Mutating a nanobody against a Holdemania DUF4358 protein

The target was the DUF4358 domain-containing protein from Holdemania: MWRIGKIMKKWSVLIAAALMMTGCQSPAADNRSRSVAEVMNQLSQKADPEQTLVDVEADQIDAFYFFEQGEVLEQQLKMASDTRADQIAVFEVAHPDQARKVIESSLEAMQQQNANYFPEEAAKLKQACIMNKGAIFAVVVGEAADAVCSAGLE

The starting nanobody, numbered sequentially like the target, was: QVQLVESGGGLVQAGGSLRLSCTASGYKGILIIYAWYRQAPGKERELVAAIGILGGANYADSVKGRFTISRDNTKNTVSLQMDSLKPEDTAVYYCNADGYDRGTKENLNFWGQGTQVTVSS

All structures and binding effects here were computed, not measured, and could be mistaken.

We began with D98A in the binder's CDR3, predicted to bind tighter than the starting design. The aspartate had hydrogen-bonded to the target's Y117 and rested against it. Alanine kept the packing, and the binder's N109 picked up a hydrogen bond to that tyrosine. Removing a charge from beside the ring may have helped. This became the working design.

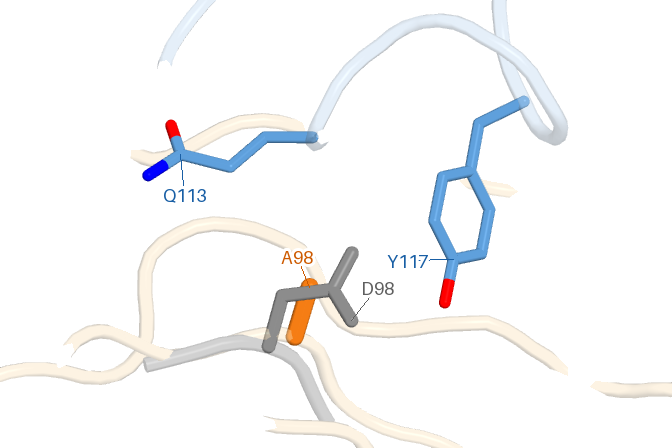
D98A near target Q113 and Y117, with the old side chain gray, the new one orange and target residues blue. Only one of the repeated predictions is pictured each time, with dashes for its possible hydrogen bonds; a bond that most other predictions lack is treated as absent in the text.

Next came L31F in CDR1, whose predicted effect was unfavorable. Neither side chain touched the target steadily, and although the binder's I32 gained contact with target F64, the contacts did not explain the decline. We kept leucine.

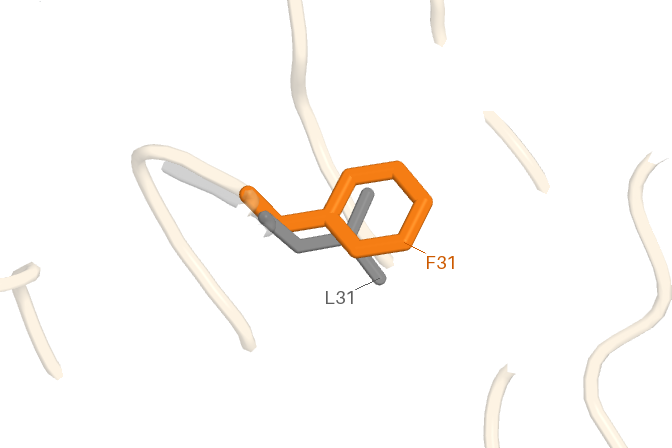
L31F, with no target residue close enough to draw.

With I32Y/A50L/G99Y, the nanobody was expected to bind far worse. Its Y32 lay against target F64 and Q113, where isoleucine had met A63 and Q113. Its L50 still touched target Y117 and F118, and its Y99 only grazed Q113. The pose shifted, breaking the backbone hydrogen bond between binder G56 and target S81. Added bulk was a plausible cause, but no single mutation could be blamed, and none was kept.

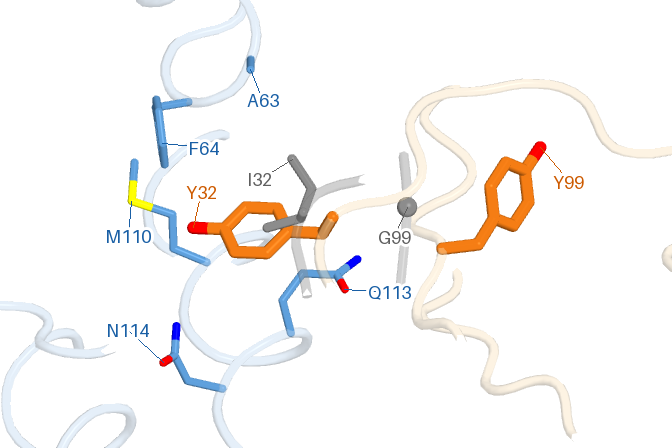
I32Y and G99Y near target A63, F64, M110, Q113 and N114.

N107F, in CDR3, gave a much looser predicted binder than the working design. Asparagine had hydrogen-bonded to Q112 and Q113 on a target helix, whereas phenylalanine could only lean on that helix's A109 and Q112. A large nonpolar ring apparently suited these glutamines poorly, and asparagine stayed.

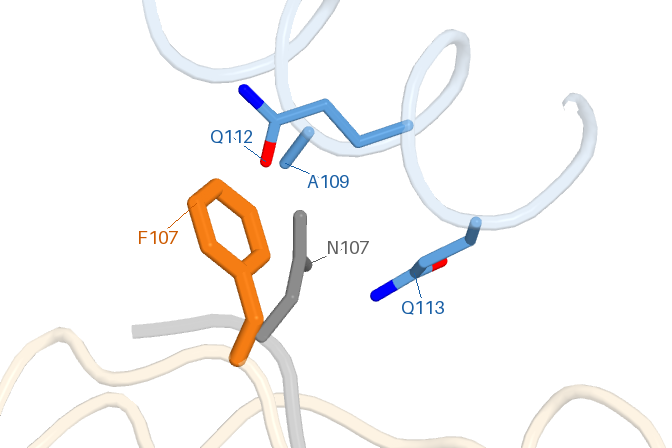
N107F near target A109, Q112 and Q113.

The following step, G99R, was strongly unfavorable for predicted binding. Glycine had scarcely reached target Q113, while arginine bonded to it through the backbone, which requires no side chain. Meanwhile, binder R102 lost its bond to the backbone of target D62, and binder N107 came off target A109. The long side chain may have disturbed CDR3, so we retained glycine.

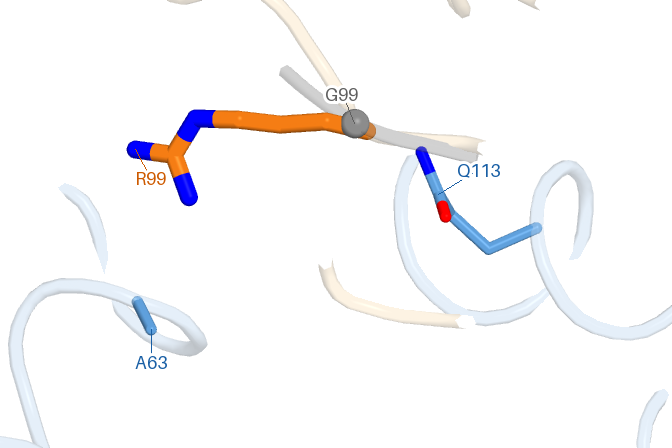
G99R near target A63 and Q113.

With I32T, in CDR1, the nanobody was modelled to bind better. Isoleucine had simply packed against target A63 and Q113. Threonine gave up A63 but added a hydrogen bond to Q113, its hydroxyl being a natural partner for an amide. Binder G99 also bonded to Q113, and binder N107 to the backbone of target A109. The working design now carried D98A/I32T.

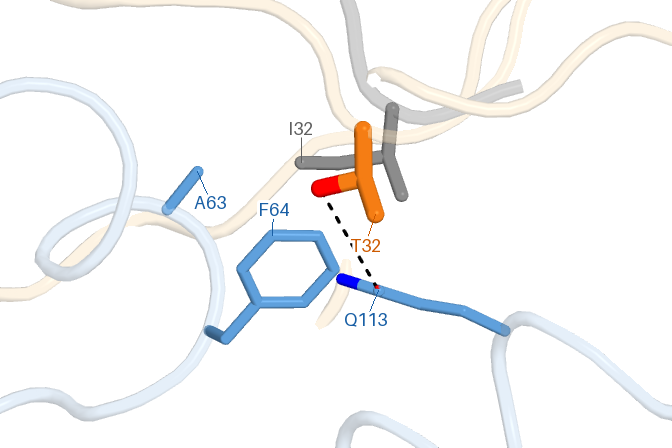
I32T near target A63, F64 and Q113.

Then came I30S/I33V/G55Y, predicted to be far looser than that design. Binder residue 30 left target Q60 and merely brushed A63. Binder V33 held only Y117 of the target, where isoleucine had also reached Q113 and F118. Binder Y55, like glycine, hardly met target S81. Lost packing may have mattered, though the three effects could not be separated. We dropped the set.

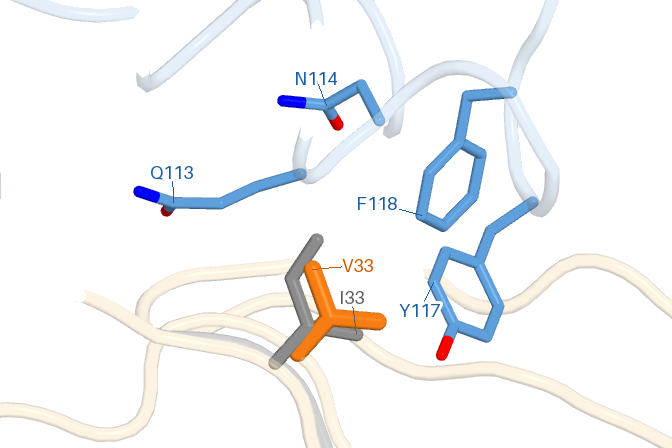
I33V near target Q113, N114, Y117 and F118.

Y100L, in CDR3, had an unfavorable computed effect. Tyrosine had spanned target F66 and A109, but leucine reached only F66. It perhaps covered this nonpolar patch less well than a flat ring did, and tyrosine remained.

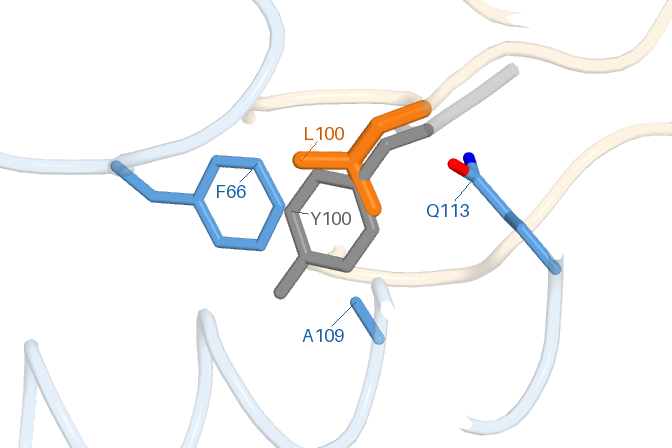
Y100L near target F66, A109 and Q113.

The T104L variant was expected to bind about the same. Neither residue at this CDR3 position made a lasting target contact. A few contacts with target Q112 and Q113 disappeared elsewhere without evident cost, and the working design stood.

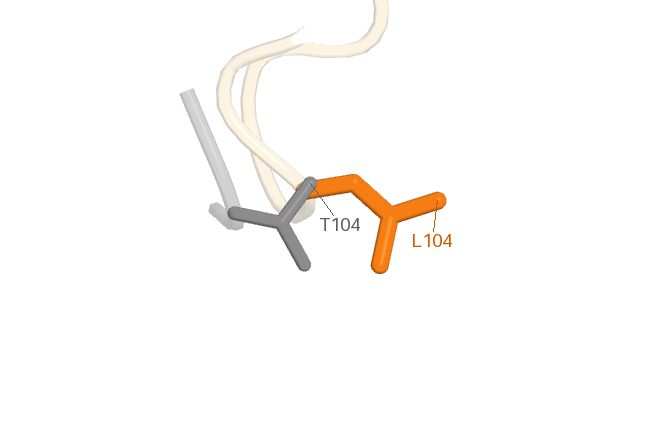
T104L, with no target residue near enough to show.

N58D, in CDR2, produced a far looser binder in the prediction. Both residues touched target F118, but only asparagine hydrogen-bonded to the backbone of target Y117. Its amide can donate a hydrogen to a carbonyl, whereas aspartate ordinarily cannot, and would likely leave a charge poorly satisfied. We kept asparagine.

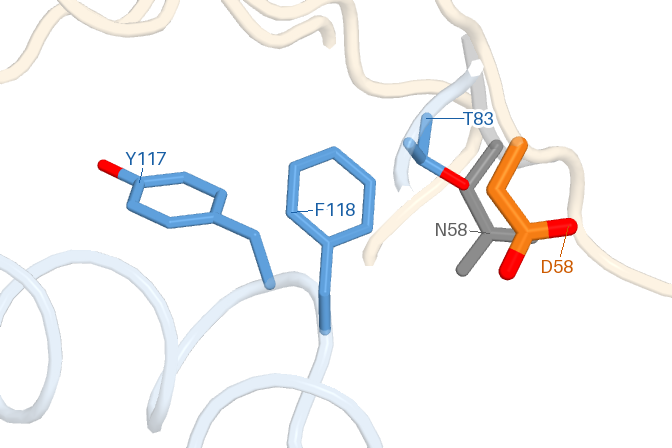
N58D near target T83, Y117 and F118.

The effect of I30T/G52K/L108V was predicted to be favorable. Glycine 52 in CDR2 had had little contact with target F118. Lysine packed against F118 and T83 and hydrogen-bonded to the target's backbone at T83 and R84, a good use of a long chain with a charged tip. Binder residue 30 moved from target Q60 to A63, and binder residue 108 still had no steady contact. Lysine offered the most visible explanation, but was never tested alone. All three joined the working design.

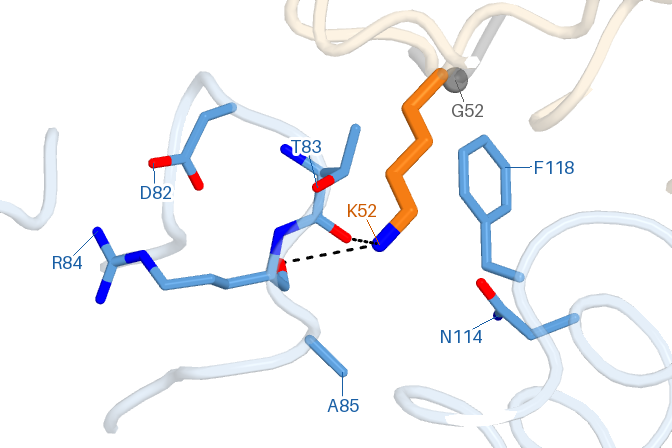
G52K near target D82, T83, R84, A85, N114 and F118.

With Y100F, the nanobody was computed to bind about as before. Phenylalanine covered target F66 and A109 just as tyrosine had, suggesting that the hydroxyl was dispensable. A new salt bridge between binder K105 and target E68 brought no clear gain, so tyrosine stayed.

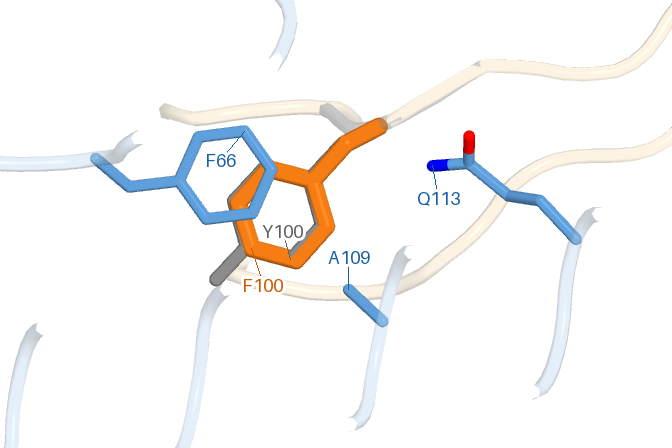
Y100F near target F66, A109 and Q113.

I33W/G55T/R102V was predicted to be looser than the working design. Binder W33 traded target N114 for T83, and binder T55 gained packing on target M79 and S81 and a bond to the backbone of D82. But binder V102 kept only target F66, giving up arginine's salt bridge with D62 and its bonds to the backbone of D62, Y65 and F67. That loss may have outweighed the gains, though no mutation was isolated. We discarded the set.

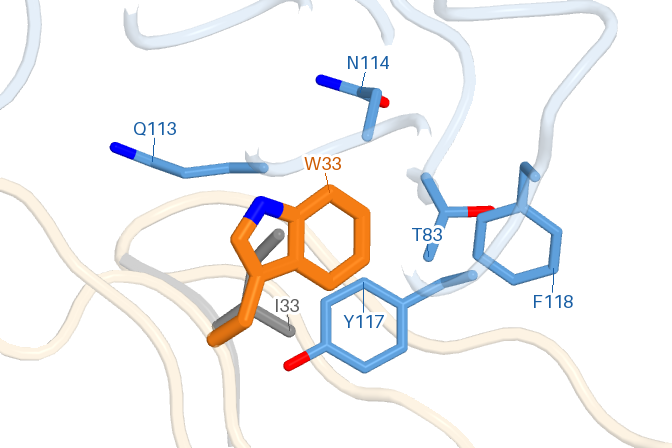
I33W near target T83, Q113, N114, Y117 and F118.

I53L/Y100T/N107S was roughly neutral for predicted binding. Binder L53 met target F64 as isoleucine had. Binder T100 kept target F66, lost A109 and gained a hydrogen bond to Q113. Binder S107 shed asparagine's hydrogen bonds and only rested on target Q112. Gains may have offset losses, and evidently neither the ring at 100 nor the amide at 107 was indispensable in this combination. The working design was unchanged.

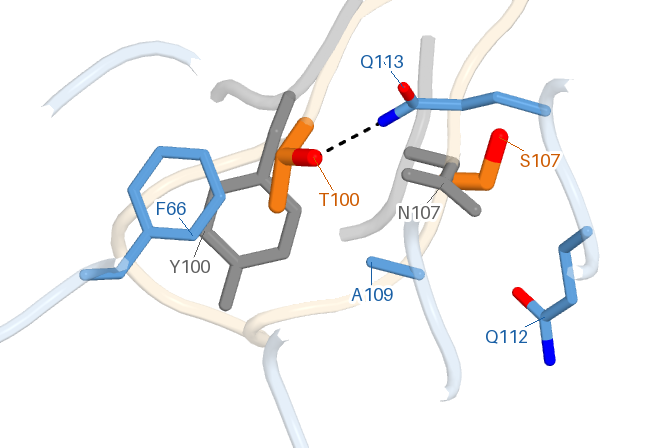
N107S and Y100T near target F66, A109, Q112 and Q113.

The A98S variant was expected to bind much as the working design did. Serine kept the packing against target Y117 and added a hydrogen bond. Since aspartate had also made such a bond, its drawback was probably charge or size rather than polarity. We kept alanine.

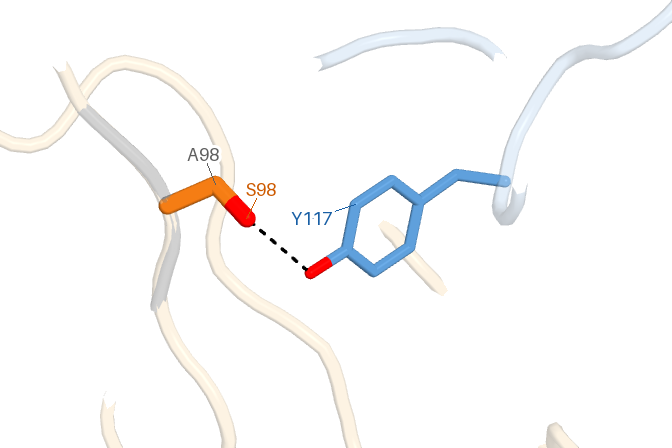
A98S near target Y117.

The best design overall carried I30T/I32T/G52K/D98A/L108V and was predicted to bind far better than the start, with a confidently modelled interface: QVQLVESGGGLVQAGGSLRLSCTASGYKGTLTIYAWYRQAPGKERELVAAIKILGGANYADSVKGRFTISRDNTKNTVSLQMDSLKPEDTAVYYCNAAGYDRGTKENVNFWGQGTQVTVSS

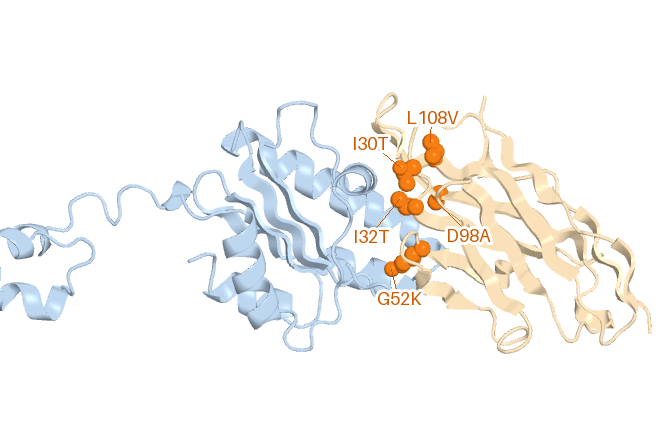
The final complex, with the target pale blue, the binder pale orange and side chains differing from the start as orange spheres.

So what did this target want? The predictions favored enclosing its Y117 and F118 with nonpolar binder side chains, including I33, A35, Y37, L47 and A50, while binder N58, N96 and N109 supplied hydrogen bonds. They favored a small, uncharged residue at binder position 98, and threonine at 32 to meet target Q113. Tyrosine or phenylalanine at binder position 100 suited target F66 and A109, although threonine was tolerated alongside other mutations. The best model also used binder K52 and R102 to reach the target's backbone and G56 to pair with target S81, though none was tested alone.

The predictions argued against aspartate at binder positions 58 and 98, bulk in place of glycine 99, leucine at 100, and phenylalanine at 31 or 107. They favored side chains matched to their surroundings in size and charge, and an extra hydrogen bond or salt bridge did not by itself ensure better predicted binding.